# Shaping a minibinder against an HxlR-type helix-turn-helix protein

Our target was an HTH HxlR-type domain-containing protein, possibly just one domain of it. The site lay mostly on helices, taking in a stretch near the amino terminus, a helix end with its adjoining loop, and a long helical face toward the carboxyl terminus.

Here is the target sequence: MGDRWKMLIVRDLLERTMRFGELQRSVGHISQKVLTQHLRALEESGLVHREVYAEVPPRVEYSLTELGRTLKPIHDTMAAWGNLYKKEISKA

We began with this 85-residue minibinder: SRIERAVEIIAEIVEARAAEFGDGYKEFLKAALRAVRRSLMRARGRSEEGEEEFARRIASLSDEEILRLFRRYIRALLEILERAR

A model of the two together, with the target as the first chain:
Amino acid sequence: MGDRWKMLIVRDLLERTMRFGELQRSVGHISQKVLTQHLRALEESGLVHREVYAEVPPRVEYSLTELGRTLKPIHDTMAAWGNLYKKEISKA
Amino acid sequence: SRIERAVEIIAEIVEARAAEFGDGYKEFLKAALRAVRRSLMRARGRSEEGEEEFARRIASLSDEEILRLFRRYIRALLEILERAR
């Protein structure tokens, strides 16, 4: 089974910039340690940007970079294709 | 390299999504490949013409051949975007 965690993180970040807690709740059933590991890998690859705003307490946000947004047309294809596939199997 | 890691992650994401479609695995991979080709052509400033011909050309490819072509197109796209930064 492929790595579902990165898939779900990117799906959520395609919709909007999110804080760590928002991502953890949206992805669901992921530990803080595992989410941190995936976000680090995505950041190191250049697909995700981590921004720290100097506030008290500091605010940390995650967003897709321009490179990360290359997943958008693929994501859109996935959504459209998934809808067609569901429609076809429901006719049976 | 950074681009190589990005290509690997993108391919993993696409494979994980394709697995959710079961019998539709190959057709999803072909759809993803067509989507990435459109993005690459747009990034090169070229027409998206020939989508139906491209779809016919890839219709007989194996899963492995589709994924290899997908990685090649994604890498080309990312390299263009890196140079434009």

All the structures and outcomes here were predicted by a model, and none was verified by measurement. Each trial made substitutions in the best binder so far, which I'll call the working design.

## 1. Glu12Arg and Glu27Gln

Relative to the starting design, Glu12Arg with Glu27Gln was predicted to be highly beneficial for binding. Binder Glu12, on helix 1, had sat near the like charge of target Asp3, whereas arginine rested against that residue. On helix 2, position 27 kept touching target Trp81. Relief of charge repulsion was a plausible reason, although the substitutions weren't tested separately. Both were carried forward.

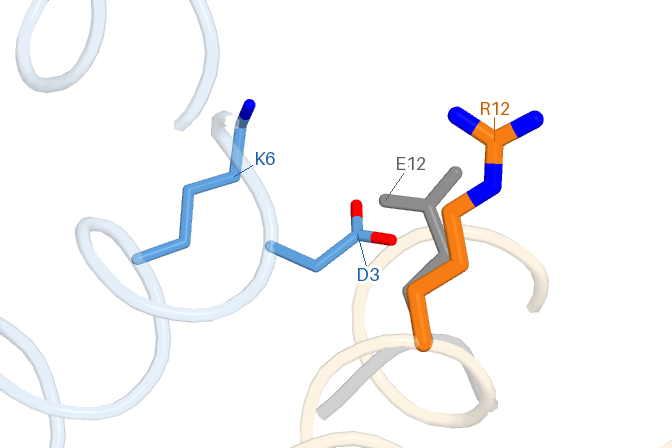
Glu12Arg is shown near target Asp3 and Lys6, with the old side chain gray, the new one orange and target residues blue. These views use one predicted model apiece and draw its polar contacts as dashes; the text goes by what most predictions agree on, which may be fewer bonds.

## 2. Ile9Val and Ile13Val

Against the target, the Ile9Val and Ile13Val form performed far worse in the model than the working design. Each substitution removed just one carbon from helix 1. Yet position 9 lost target Lys6, and position 13 no longer reached target Val10 or Leu71. The shorter side chains probably left this hydrophobic patch underfilled, and both isoleucines stayed.

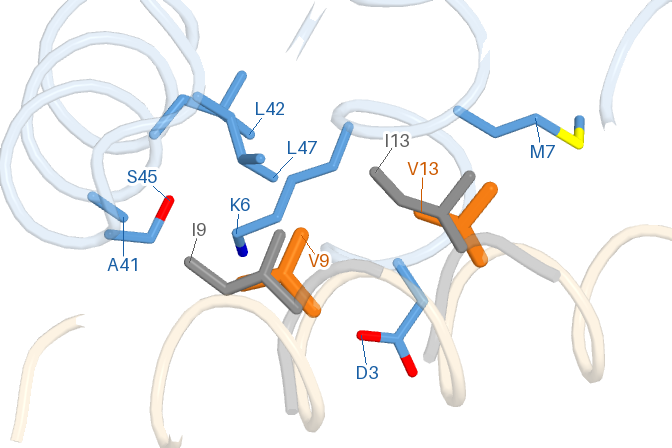
Ile9Val and Ile13Val are shown with target Lys6, Met7 and Leu47.

## 3. Ile10Tyr and Arg12Lys

Our model suggested that Ile10Tyr with Arg12Lys greatly hindered recognition of the target. Tyrosine kept isoleucine's contacts with target Leu47 and Leu71, adding hydrogen bonds to target Thr70 and the Leu67 backbone. Lysine, like arginine, touched target Asp3. But binder Ile13, Phe70 and Leu77 all lost contacts, so the ring may have disturbed the surrounding packing. Neither substitution was kept.

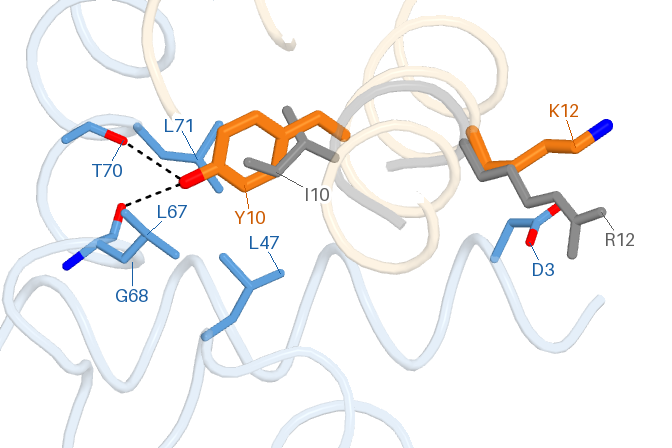
Ile10Tyr and Arg12Lys are shown with target Asp3, Leu47, Leu67, Thr70 and Leu71.

## 4. Ile13Met and Asp23Val

Ile13Met with Asp23Val was likely very detrimental to binding, so the working design stood. Methionine reached the same target residues as isoleucine, while valine, in a binder loop, settled against target Tyr85. Elsewhere, binder Ala32, Ala35 and Arg38 lost contacts with the target's long helix. Perhaps the binder had shifted, but the local contacts didn't explain the drop.

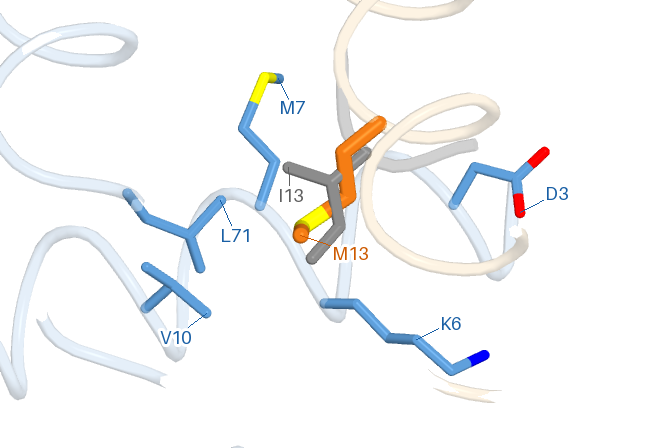
Ile13Met is shown among target Lys6, Met7, Val10 and Leu71.

## 5. Ile13Trp and Glu82Phe

The Ile13Trp and Glu82Phe form was predicted to perform far worse than the working design, and was dropped. Binder Ile13 had nestled among target Lys6, Met7, Val10 and Leu71, and Glu82, on helix 4, had touched target Leu67. The variant couldn't be placed reliably, so its contacts were unknown. Tryptophan may simply have been too bulky.

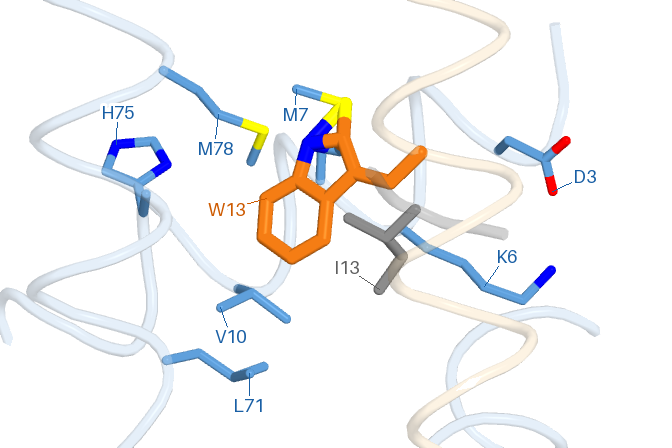
Ile13Trp is shown with target Lys6, Met7, Val10 and Leu71.

## 6. Arg2Ala and Phe70Asn

Our model suggested that Arg2Ala with Phe70Asn severely hindered recognition. Binder Arg2 had lain against target Ser45 and Gly46, whereas alanine only grazed Ser45. On helix 4, Phe70 had covered target Ile74, but asparagine found no lasting partner. Binder Ile13 also lost target Val10 and Leu71. Reduced hydrophobic packing was a likely cause, and the pair was discarded.

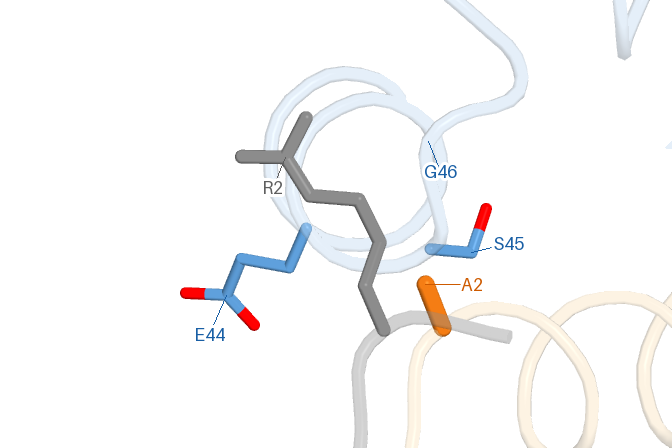
Arg2Ala is shown beside target Glu44, Ser45 and Gly46.

## 7. Ile10Arg and Ala16Glu

Ile10Arg with Ala16Glu was expected to be highly detrimental to binding, and wasn't adopted. No trustworthy arrangement emerged, so we can only reason from the old contacts. Arginine would have brought a charge between target Leu47 and Leu71, where isoleucine had sat. Glutamate would have put an acid where alanine had touched target Asp3.

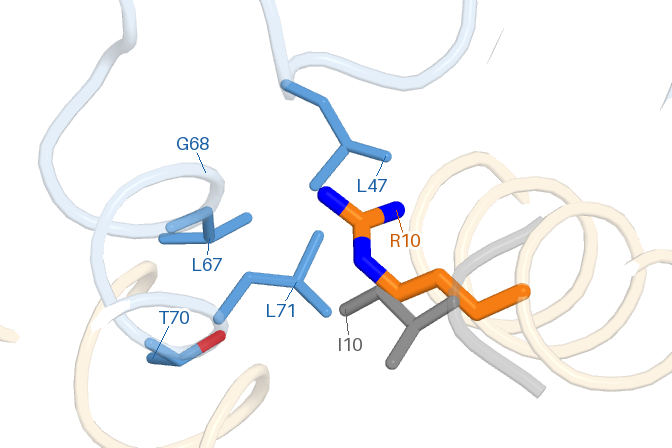
Ile10Arg, laid onto the earlier design's pose, is shown with target Leu47, Leu67, Thr70 and Leu71.

## 8. Arg17Met and Phe21Met

Against the target, the Arg17Met and Phe21Met form performed better in the model than the working design. Late in helix 1, position 17 kept target Met7 and Met78 and added His75. Position 21 moved from target Gly82 onto Met78 and Trp81. Flexible, uncharged side chains may have followed this largely nonpolar surface more closely. Both methionines joined the working design.

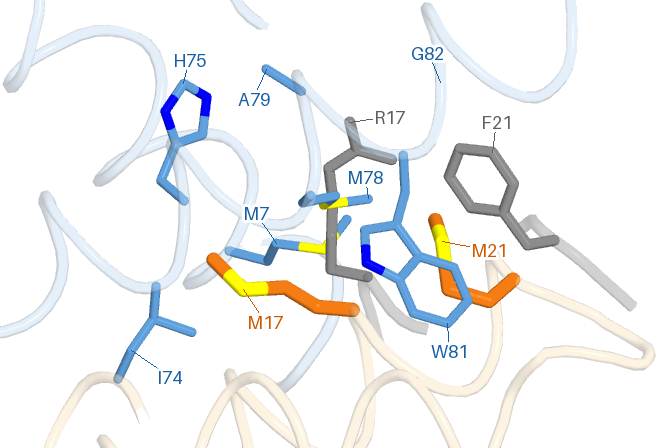
Arg17Met and Phe21Met are shown with target Met7, His75, Met78, Trp81 and Gly82.

## 9. Ile10Tyr and Leu81Phe

Our model suggested that Ile10Tyr with Leu81Phe hindered recognition. Tyrosine added hydrogen bonding to target Thr70, and position 81, on helix 4, spread from target Glu66 onto Leu67 and Thr70 as well. However, binder Ala6 and Ile9 both lost target Leu47. The larger rings may have unseated the start of helix 1, and neither was retained.

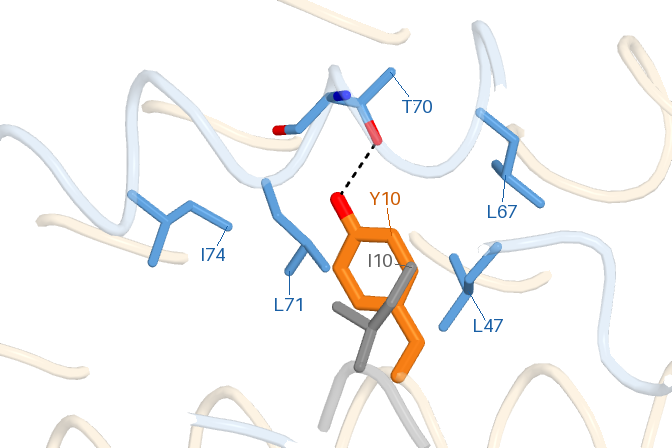
Ile10Tyr is shown with target Leu47, Thr70 and Leu71.

## 10. Gln27Glu and Phe28Ala

Relative to the working design, Gln27Glu with Phe28Ala was likely beneficial for binding. Position 27 regained its original glutamate, still touching target Trp81. Binder Phe28 had leaned on target Thr77 and Met78, whereas alanine met Trp81. Meanwhile, binder Ile13 recovered target Val10, and binder Ala16 gained target Met7. Removing the ring perhaps let the helices settle, though the restored charge could also have mattered. Both were carried forward.

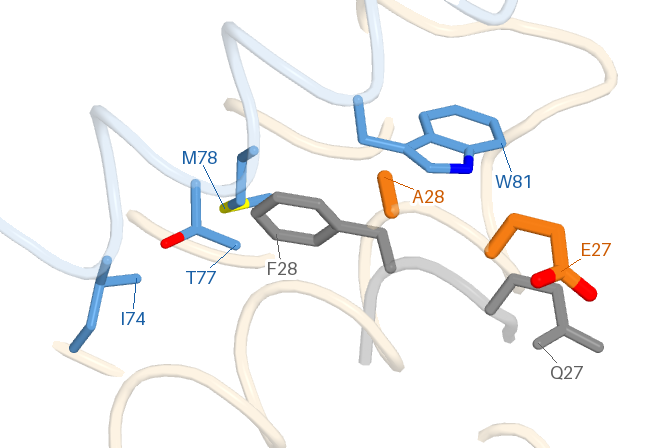
Gln27Glu and Phe28Ala are shown with target Thr77, Met78 and Trp81.

## 11. Ala16Glu and Asp23Met

The Ala16Glu and Asp23Met form was predicted to perform on a par with the working design, which stayed in place. Glutamate kept alanine's contacts with target Asp3 and Met7 and added Arg4, so repulsion from Asp3 may have offset the gain. Loop position 23 only brushed target Tyr85, before and after. In hindsight, Ile10Arg looked the likelier culprit in trial 7.

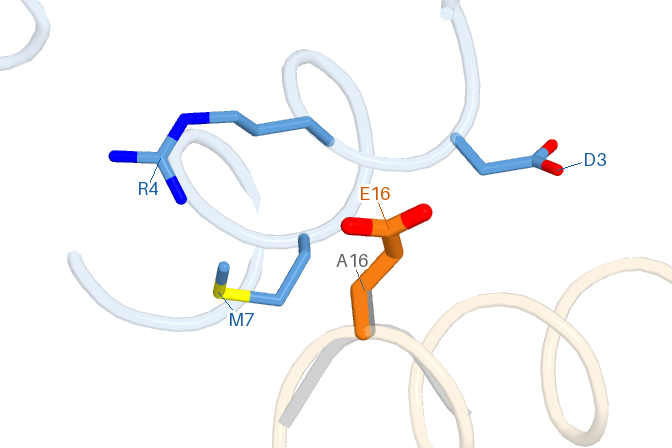
Ala16Glu is shown beside target Asp3, Arg4 and Met7.

## 12. Met17Gln and Glu48Val

Our model suggested that Met17Gln with Glu48Val left recognition essentially unaffected. Glutamine touched target Met7, His75 and Met78, just as methionine had, and binder loop position 48 made no consistent contact either way. Position 17 apparently accepted a polar, uncharged side chain of similar length. The working design was unchanged.

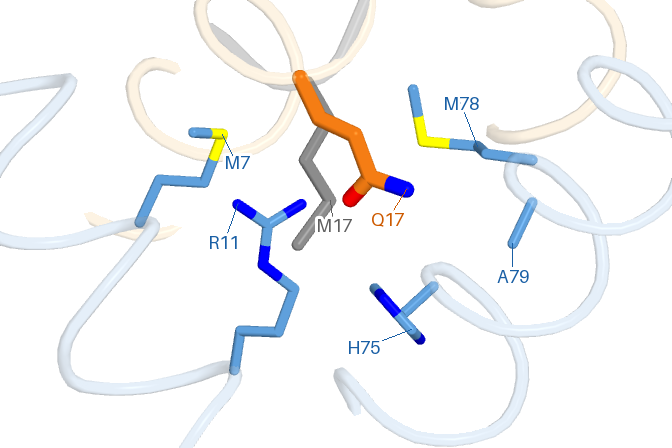
Met17Gln is shown with target Met7, His75 and Met78.

## 13. Arg2His and Ile10Tyr

Arg2His with Ile10Tyr was likely very detrimental to binding, and was set aside. Histidine merely skimmed target Ser45 and Gly46, where arginine had rested. Tyrosine added contact with target Ile74 and hydrogen bonds to Thr70 and the Leu71 backbone. But binder Ile13 lost target Val10, and binder Glu20 lost its salt bridge to target Arg11. Once again, new hydrogen bonds seemed not to pay for a disturbed fit.

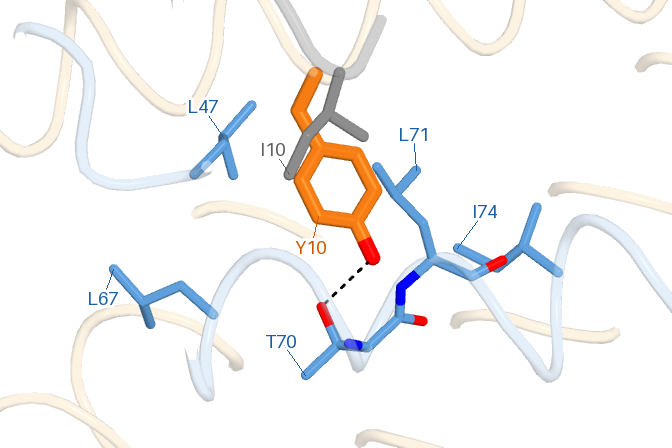
Ile10Tyr is shown among target Leu47, Thr70, Leu71 and Ile74.

## 14. Arg2His and Ala28Met

The Arg2His and Ala28Met form performed about as well in the model as the working design, and didn't replace it. Histidine held target Ser45 but not Gly46, while methionine kept target Trp81 and added Met78. So position 28 apparently had room for a flexible side chain. Because histidine was tolerated here, tyrosine became the stronger suspect in trial 13.

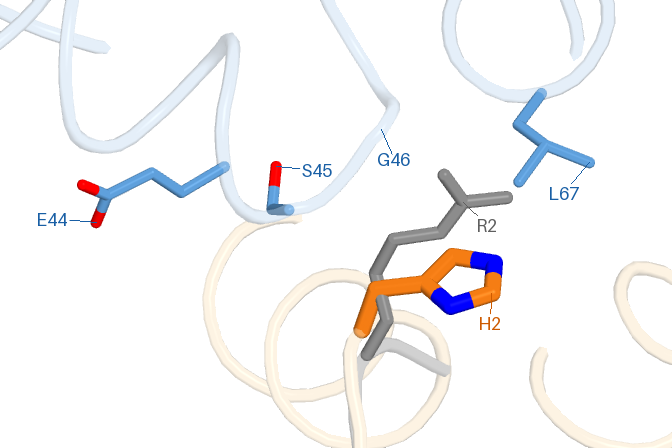
Arg2His is shown near target Glu44, Ser45 and Gly46.

## 15. Met21Arg and Asp23Ser

Our model suggested that Met21Arg with Asp23Ser made little difference to recognition. Binder Met21 had rested on target Trp81 and Gly82, whereas arginine made only glancing contacts. Serine formed a hydrogen bond to target Tyr85, which aspartate had hardly reached. Either loss and gain cancelled, or this edge of the interface mattered little. Neither substitution was taken up.

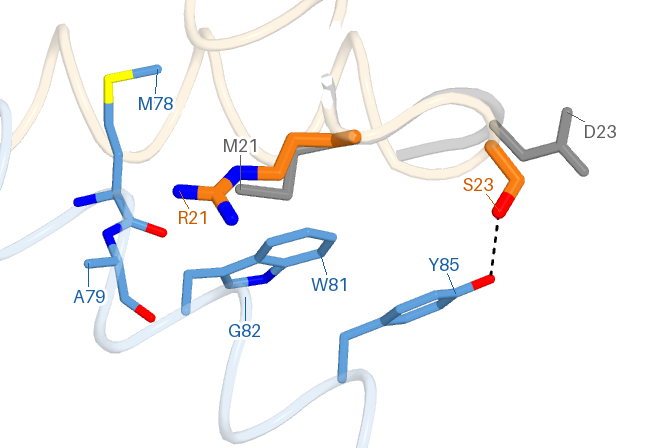
Met21Arg and Asp23Ser are shown with target Met78, Trp81, Gly82 and Tyr85.

## 16. Leu77Lys and Leu78Val

Relative to the working design, Leu77Lys with Leu78Val was likely detrimental to binding. Both leucines, on helix 4, had touched target Thr70. Lysine still did, but valine kept only target Leu67. Binder Arg2 and Ala6 also lost contacts around target Ser45. A shorter side chain and a new charge probably suited this surface less well, and the leucines remained.

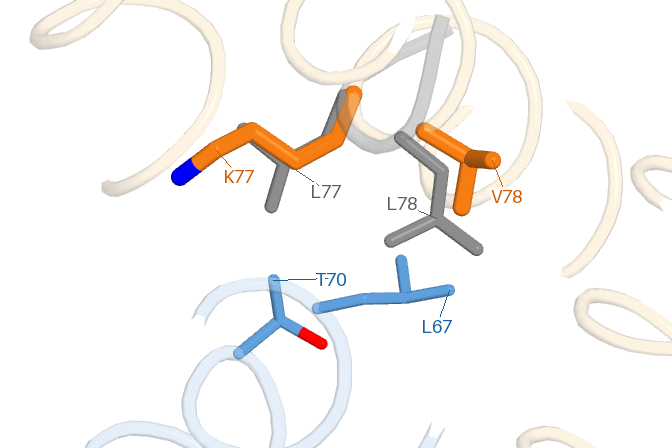
Leu77Lys and Leu78Val are shown against target Leu67 and Thr70.

## 17. Ala28Ile and Leu81Asn

The Ala28Ile and Leu81Asn form was computed to perform worse than the working design. Isoleucine added target Met78 to alanine's contact with Trp81. Asparagine, though, gave up leucine's hold on target Glu66 and Leu67 and scarcely reached Thr70. Lost nonpolar contact on helix 4 could explain this, as could awkward branching at position 28. The pair was dropped.

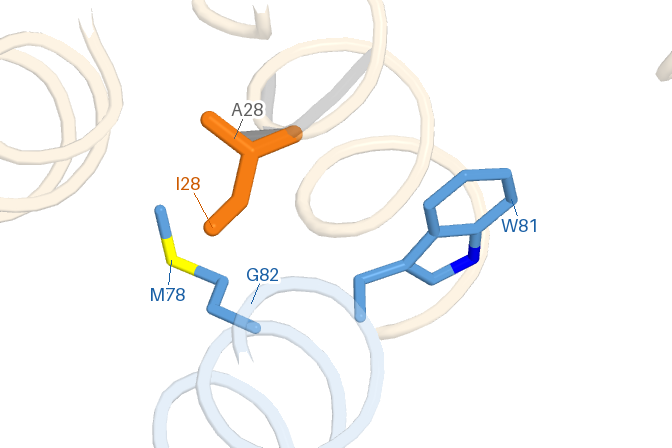
Ala28Ile is shown with target Met78, Trp81 and Gly82.

## 18. Arg5Lys and Ala6Thr

Our model suggested that Arg5Lys with Ala6Thr hindered recognition. Binder Arg5 had hydrogen-bonded to the backbone of target Glu44 and lain against Ser45, and lysine did neither. Threonine kept alanine's contact with target Leu47 and bonded to the Ser45 backbone, but binder Ile9 and Ile13 lost packing. This corner may have favored arginine's reach, alanine's small size, or both, and those residues stayed.

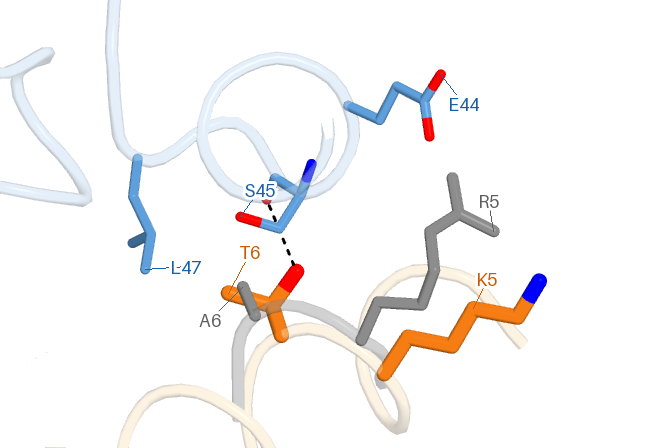
Arg5Lys and Ala6Thr are shown beside target Glu44, Ser45 and Leu47.

## 19. Arg12Lys and Ala35Gln

Arg12Lys with Ala35Gln was likely neutral for binding, so the working design stood. Lysine preserved the positive charge beside target Asp3, which pointed to tyrosine as the trouble in trial 3. On helix 2, glutamine kept alanine's contacts with target Ile74 and Thr77, adding Pro73 and a hydrogen bond to Thr77. That bond may merely have replaced one to water.

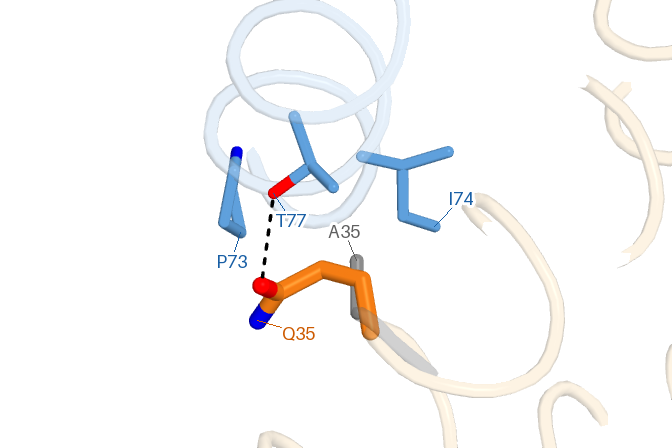
Ala35Gln is shown with target Pro73, Ile74 and Thr77.

## What this target wants from a binder

The best design overall came from trial 10 and was predicted to bind far better than the start. It carried Glu12Arg, Arg17Met, Phe21Met and Phe28Ala.

Here is its sequence: SRIERAVEIIARIVEAMAAEMGDGYKEALKAALRAVRRSLMRARGRSEEGEEEFARRIASLSDEEILRLFRRYIRALLEILERAR

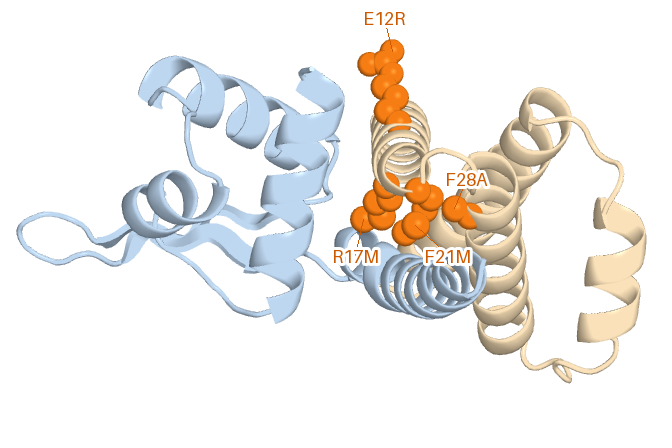
The whole final complex is shown with the target pale blue, the binder pale orange and side chains that differ from the start as orange spheres.

So what should we take away, remembering that substitutions always came in pairs? The predictions favored a closely fitted aliphatic core on helix 1, with binder Ile9, Ile10 and Ile13 covering target Met7, Val10, Leu47 and Leu71. Beside it, they favored binder Arg5 and a small Ala6 near target Ser45. On helix 4, they favored hydrophobic Phe70, Leu77, Leu78 and Leu81 against target Leu67, Thr70 and Ile74.

Around that core, the model preferred a positive residue at binder position 12, facing target Asp3, and methionine or glutamine at 17. Binder Glu20 formed salt bridges with target Arg4 and Arg11, but was never varied. Alanine or methionine served at binder position 28, and positions 16, 21 and 35 appeared tolerant.

The predictions argued against an acid at binder position 12, tyrosine or arginine at 10, reshaping Ile13, and polar replacements on the contact face of helix 4. Above all, they favored preserving snug nonpolar packing over adding hydrogen bonds at its expense.